Changes to a minibinder against a Tir chaperone family protein

The target was a Tir chaperone family protein from Verrucomicrobiota, possibly a single domain of it.

Target sequence: MSISILKGLLSAFGKQIGLGNLEPDSDGYCCLAVDEKLIVHVKYDADKESLIFLSKIGEMPAGYLNVYKKLLVVNGNSEETYNGVFAKAVDSNEITFAVQNPIDKLDYPRFEDTLKNFINTVEKWMQQLPELGRDFGDEDMDESSNESDLGDVGEMPFMRV

Starting minibinder: MSDKQRFQLAALLMGSGATDYESASPEARAYIRRIARDLGESPEDIAQAVLEFARKATFIRRR

The two are predicted to dock like this:
């Protein structure tokens, strides 16, 4: 059964990090609290036979239109996201990031590498998300139609959604 | 609830040995009430969610 692959991966991970046996719950879920800084939700998706890593990036900052536009562009560039996807929760201002990998393509070295890259990517975006809100310079202000000598690329009206 | 809030509450609840909202320290209860109000959830449910997180999560550090 494909969940047995996840059990093997988590057991190896637990032994590697000195925590003994690590097991998913009966729903194929495991919660990793990393550096007391971020939470990685690990879930087996039986319908897609895939392992999902999911984390919260933060809440939507001010300047949300540009943030939406930027995140949509980034979602279209799988190299920048390691094939991950940003999403906004329907009923909240939370932004999440998730990656999905077929379980049958994961051995332990790939599992470990994928988790490491996921954590690094989440940390990057946790730090950058507020900056996207501050770095807006889009059309909801007097658009830089005072464009004349604007050498200041930090004012970017095209960043709002 | 943000992950930062969850880590902070987990430390408060586990550090004082709380097993539910009512056994939490006054500081923890006040914080829980604020979060519960903001989310529209009961303080008891918030406390249990955080305690479950603290018991079930695997805490790791990178080297």

All structures and outcomes below were predicted by computation, and none was checked in an experiment.

1. F7R made a much poorer predicted binder than the starting design. Phe7, in the binder's first helix, had rested against target Ala33, Glu36, Lys37, Leu38 and Ile39. With arginine there, the binder could not be placed reliably. A flexible, charged side chain probably could not replace a flat ring on this partly nonpolar surface. The starting sequence remained the working design.

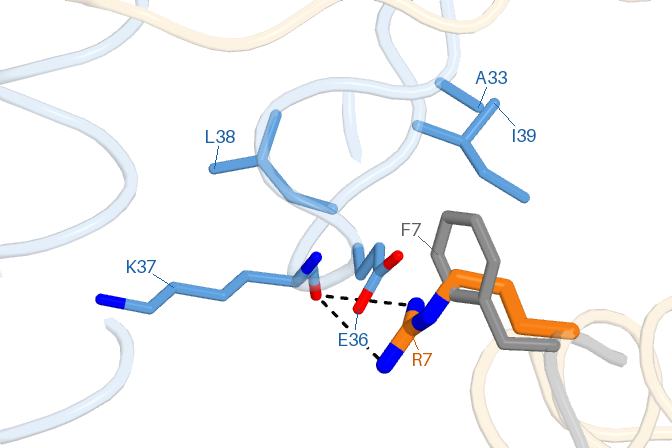
F7R beside target Ala33, Glu36, Lys37, Leu38 and Ile39, with the old side chain in gray, the new one in orange and target residues in blue. These views use one predicted model apiece and draw its polar contacts as dashes; the text counts only contacts that most of the models share.

2. T58I left predicted binding about the same. Thr58, in the binder's strand, had touched target Leu22 and Leu32 and formed backbone hydrogen bonds with Cys31 and Ala33. Isoleucine, similarly branched but nonpolar, kept all of this and also reached Cys30. The threonine hydroxyl therefore seemed dispensable, but the added contact brought no clear benefit, and the change was not kept.

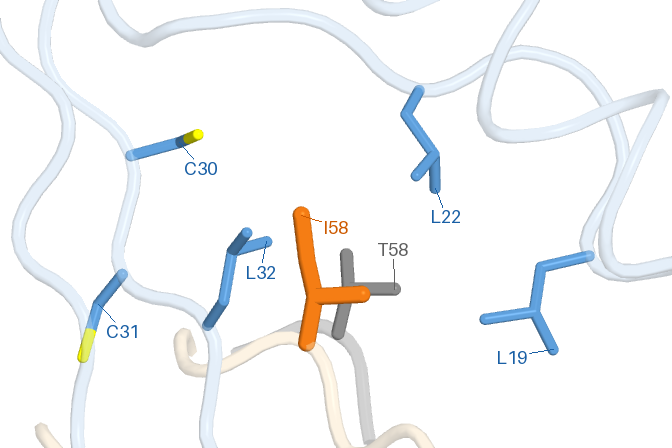
T58I with target Leu19, Leu22, Cys30, Cys31 and Leu32.

3. With A57L, the variant was a far poorer predicted binder. Ala57 lay in the loop just before the binder's strand, against target Cys31. Leucine gave no dependable model of the complex. There may have been too little room for a larger side chain where the strand approached the target. Alanine stayed.

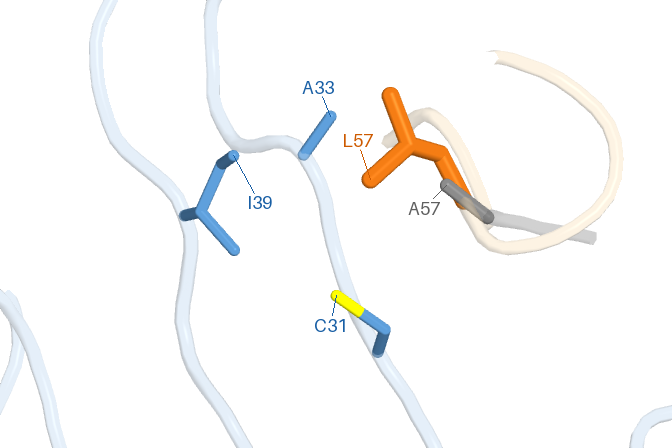
A57L near target Cys31, Ala33 and Ile39.

4. F7M/R62N gave a poorer predicted binder and was set aside. Binder Met7 touched the same target residues as the phenylalanine had. In the binder's tail, Asn62 kept Arg62's backbone hydrogen bond to target Asp35, its contact with Ile119 and its hydrogen bond to Asn120. It lost the contact with Val34 and the salt bridges to Asp35 and Glu123. Neither relief from the like charge of target Lys37 nor a new contact between binder Ile60 and target Leu32 compensated. The missing salt bridges were a plausible cause, but the missing ring could also have mattered.

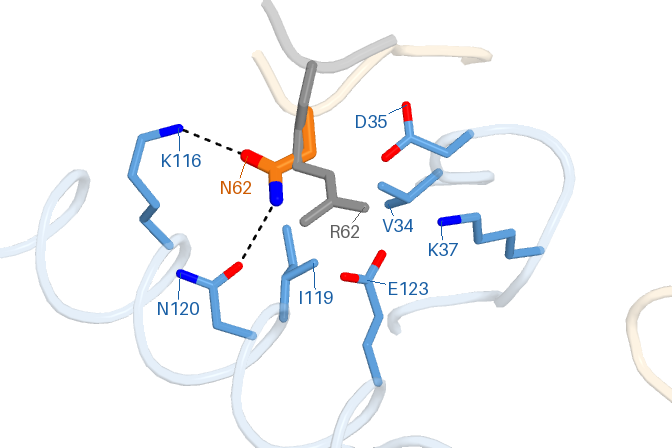
R62N among target Val34, Asp35, Lys37, Ile119, Asn120 and Glu123.

5. I60V/R61Y produced a much poorer predicted binder, with no trustworthy placement on the target. Binder Ile60 had met target Phe13, Ile17 and Val34 while its backbone paired with Ala33 and Asp35. Binder Arg61 had only grazed Asp35. Shortening isoleucine to valine may have left the hydrophobic patch underfilled, although the tyrosine's share could not be separated. Neither change was kept.

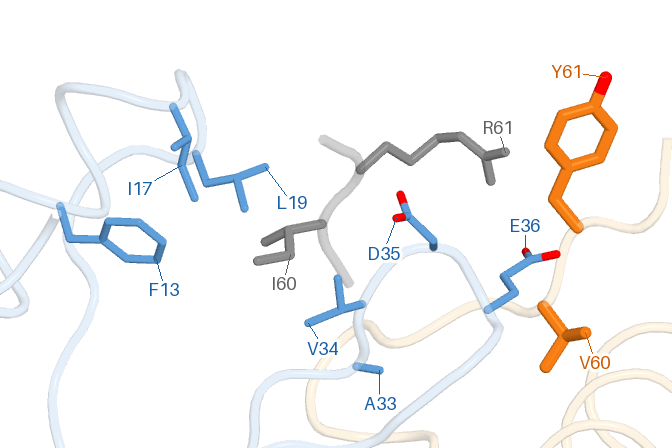
I60V/R61Y laid onto the earlier design's pose, with target Phe13, Ile17, Leu19, Val34, Asp35 and Glu36.

6. The T58F/I60F variant was a better predicted binder. Both positions in the binder's strand kept their backbone hydrogen bonds. Phe58 touched target Asn21, Leu22 and Cys30, giving up Leu32, while Phe60 added Leu19 to the contacts with Phe13, Ile17 and Val34. Binder Arg61 also gained a salt bridge to target Glu36. The larger rings probably covered the nonpolar surface beside the strand more fully, but neither could be credited alone. This became the working design.

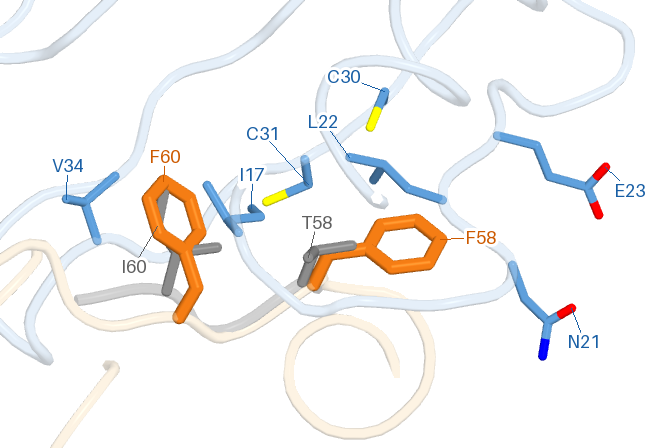
T58F/I60F with target Ile17, Asn21, Leu22, Glu23, Cys30, Cys31 and Val34.

7. R6V yielded a better predicted binder than the working design. Arg6, in the binder's first helix, had held a positive charge close to target Lys56. Valine removed that pairing and settled against target Ile39 and Val161, and binder Asp3 gained a hydrogen bond to the backbone of Ile39. Less repulsion and a compact hydrophobic fit were both likely contributors. R6V joined T58F/I60F in the working design.

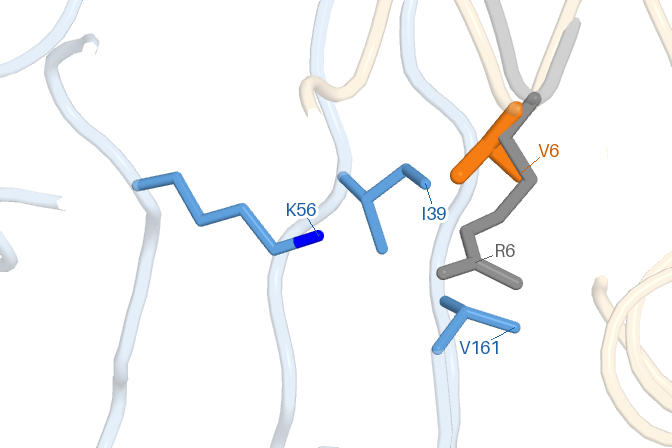
R6V beside target Ile39, Lys56 and Val161.

8. M1N made the variant a far poorer predicted binder. Met1, at the binder's N-terminus, had formed a backbone hydrogen bond to target Lys56. Asn1 lacked that bond and merely brushed target Met126. Because asparagine offers the same backbone groups, the contacts did not readily explain so large an effect. Methionine was retained.

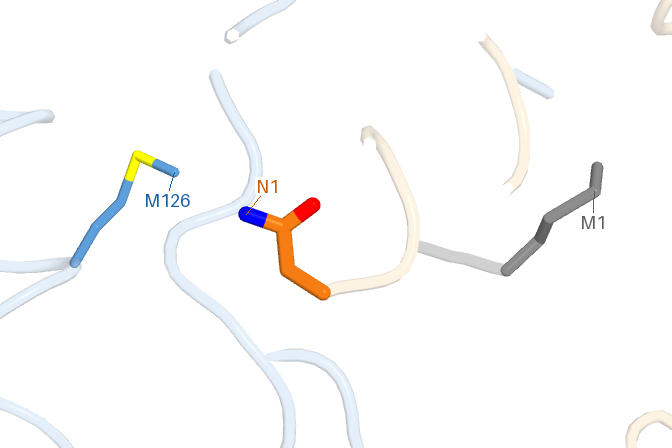
M1N near target Met126, with the old binder laid onto the new pose.

9. M1N/R61A was a much poorer predicted binder than the working design. Binder Asn1 again traded the bond to target Lys56 for slight contact with Met126. Arg61, only lightly touching target Asp35 and Glu36 in the working design, became an alanine that just reached Asp35. Elsewhere, binder Asp3 lost a salt bridge to Lys56, and binder Val6 and Phe53 both lost target Val161. M1N alone had already caused a large drop, so the effect of R61A remained unclear. Both changes were dropped.

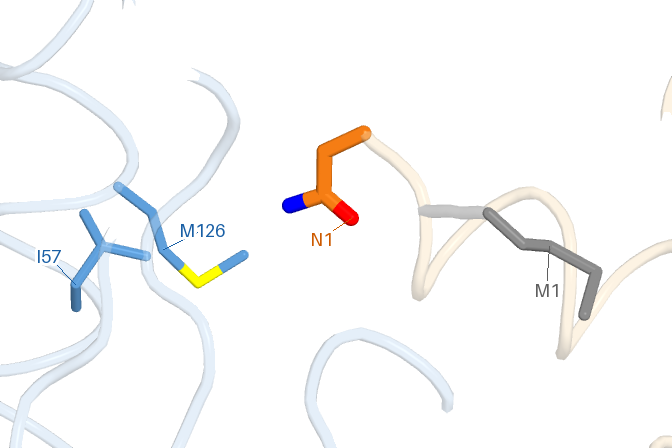
M1N near target Ile57 and Met126, with the old binder laid onto the new pose.

10. A poorer predicted binder resulted from V6L. Binder Val6 had touched both target Ile39 and Val161, whereas leucine kept only Ile39. Since both side chains are uncharged and hydrophobic, shape appeared to matter as well as charge, with the shorter valine fitting this spot better. Valine stayed.

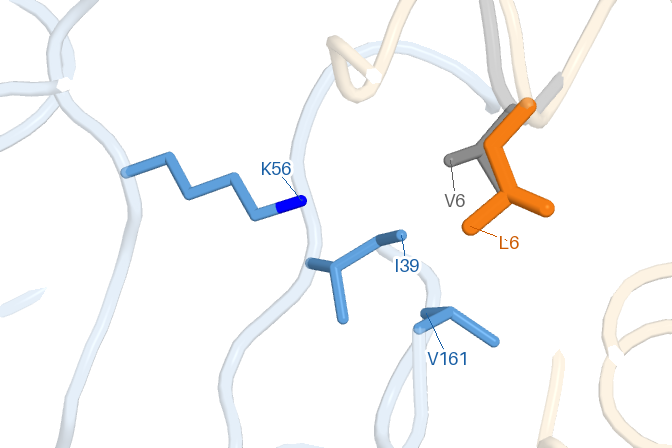
V6L beside target Ile39, Lys56 and Val161.

11. S2L/F53N gave a far poorer predicted binder whose position on the target was uncertain. Binder Ser2 had made only glancing contact with target Lys56 and Glu94. Phe53, in the binder's third helix, had covered target Cys31, Ala33, Ile39 and Val161. Putting a small polar amide on that hydrophobic surface was the likelier cause, though no variant isolated it. The working design was unchanged.

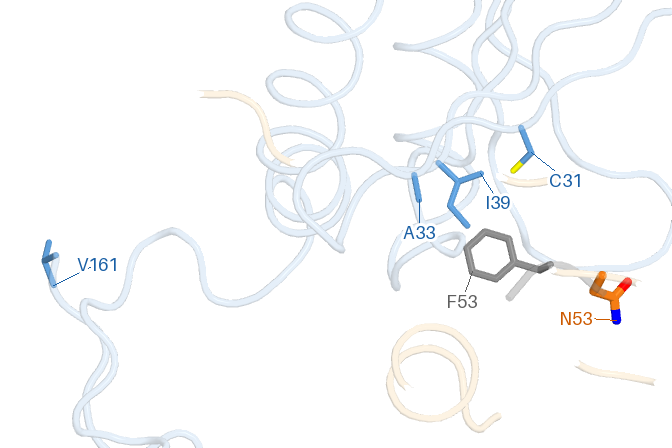
F53N with target Cys31, Ala33, Ile39 and Val161.

12. S2A was neither a clearly better nor a clearly poorer predicted binder. Where Ser2 had skimmed target Lys56 and Glu94, the backbones of binder Ala2 and Met1 now formed hydrogen bonds to Glu94. Such bonds at an exposed chain end may add little, because water competes for the same groups. The change was not carried forward.

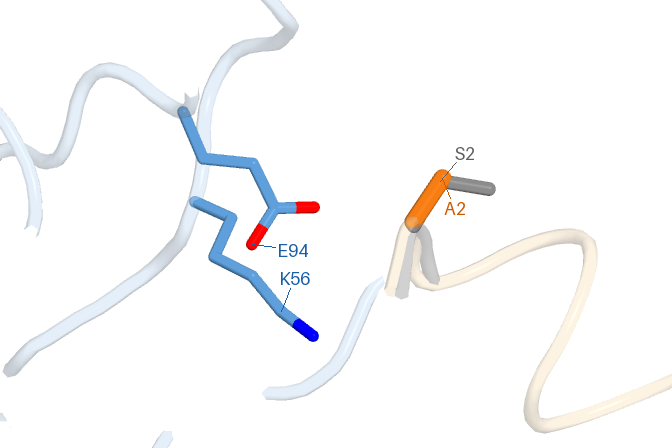
S2A near target Lys56 and Glu94.

13. With A49F, the design became a much poorer predicted binder. Ala49, in the binder's third helix, had lain at the edge of contact with target Arg160 and Val161. The new ring pressed against Val161, but binder Val6 and Phe53 lost that residue, and binder Asp3 lost its salt bridge to target Lys56. The extra bulk seemed to disturb the fit around the target's C-terminus, costing more than it added. Alanine was kept.

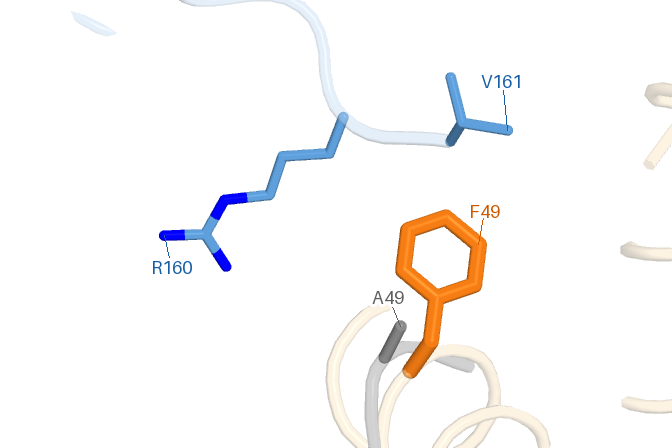
A49F next to target Arg160 and Val161.

14. F7Y/F60H was a far poorer predicted binder, and no reliable complex emerged. Binder Phe7 had lain on target Ala33 and the stretch from Glu36 to Ile39, and Phe60 on Phe13, Ile17 and Val34. Both replacements kept a ring but added polar atoms, which are costly to bury without hydrogen-bond partners. Either or both could have been responsible, and neither was adopted.

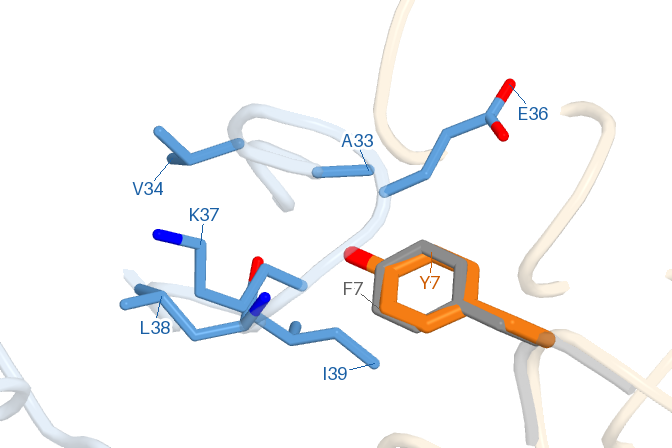
F7Y laid onto the earlier design's pose, with target Ala33, Val34, Glu36, Lys37, Leu38 and Ile39.

15. D3M/R62E resulted in a much poorer predicted binder that could not be positioned with confidence. Asp3, in the binder's first helix, had touched target Leu38 and Ile39, hydrogen-bonded to the Ile39 backbone and formed a salt bridge with Lys56. Methionine could not reproduce the charge pairing. At binder position 62, glutamate brought a negative charge to where arginine had paired with target Asp35 and Glu123. Lost attraction and new repulsion were plausible causes, but their shares were unknown. Both changes were discarded.

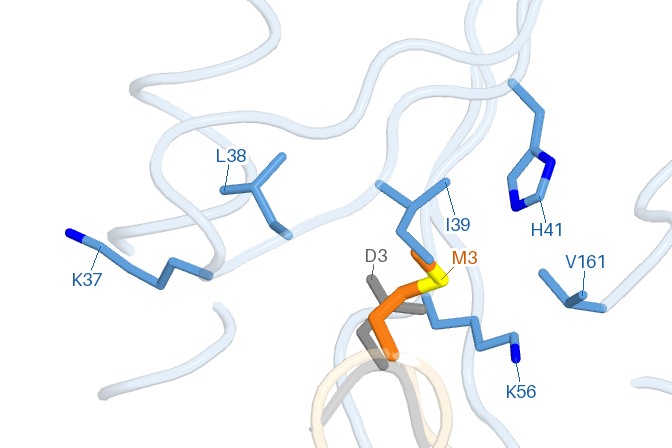
D3M laid onto the earlier design's pose, with target Lys37, Leu38, Ile39, His41, Lys56 and Val161.

16. F7W made a far poorer predicted binder. Binder Trp7 still touched target Ala33 and Glu36 but lost Lys37, Leu38 and Ile39. The larger ring system apparently could not settle where phenylalanine had. Together with the earlier variants at this position, this suggested a site selective for size and shape as well as nonpolar character. Phe7 stayed.

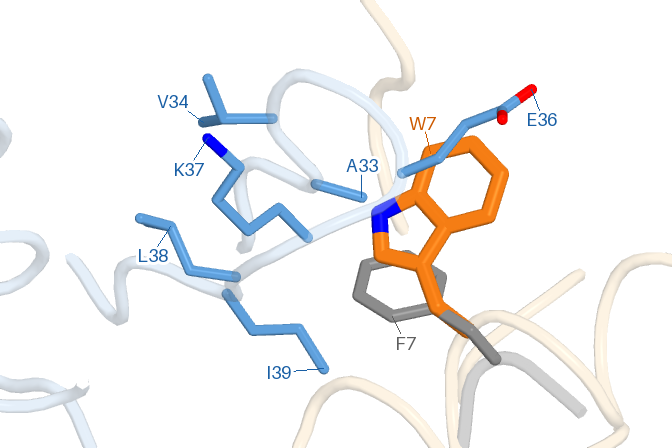
F7W beside target Ala33, Val34, Glu36, Lys37, Leu38 and Ile39.

The best design overall was variant 7, carrying R6V/T58F/I60F. It was a far better predicted binder than the starting design, and its interface was modelled with confidence.

Final minibinder: MSDKQVFQLAALLMGSGATDYESASPEARAYIRRIARDLGESPEDIAQAVLEFARKAFFFRRR

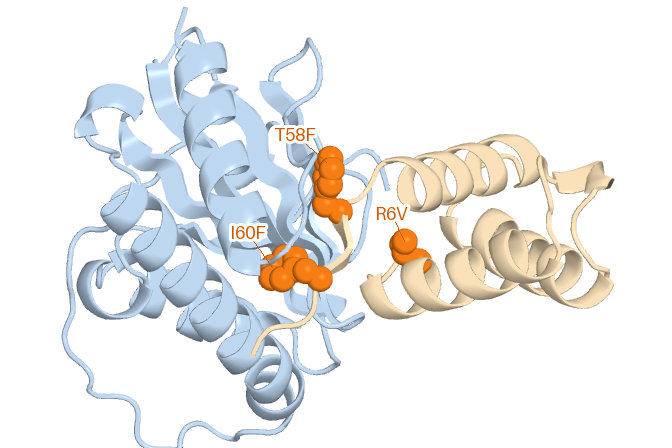
The whole final complex, with the target in pale blue, the binder in pale orange and the side chains that differ from the start as orange spheres.

Against this target, the predictions favored a binder strand whose backbone paired with target Cys31, Ala33 and Asp35, with large nonpolar side chains at binder positions 58 and 60. In the final model, Phe58 lay against target Leu19, Asn21, Leu22 and Cys30, and Phe60 against Phe13, Ile17 and Val34, although their benefit was only seen together. The binder's helices covered the surface around target Ala33, Ile39 and Val161. There the predictions favored phenylalanine at position 7, compact valine at position 6 and, on less direct evidence, phenylalanine at position 53.

Complementary charges flanked these hydrophobic contacts: binder Asp3 paired with target Lys56, and binder Arg62 with target Asp35 and Glu123. Keeping both appeared advisable, though neither was changed alone. Met1 was also preferred to asparagine, for unclear reasons. The predictions argued against a positive charge at position 6 near target Lys56, bulky replacements for binder Ala49 or Ala57, and arginine or tryptophan at position 7. On evidence from paired changes only, they also disfavored smaller or more polar side chains at binder positions 53 and 60.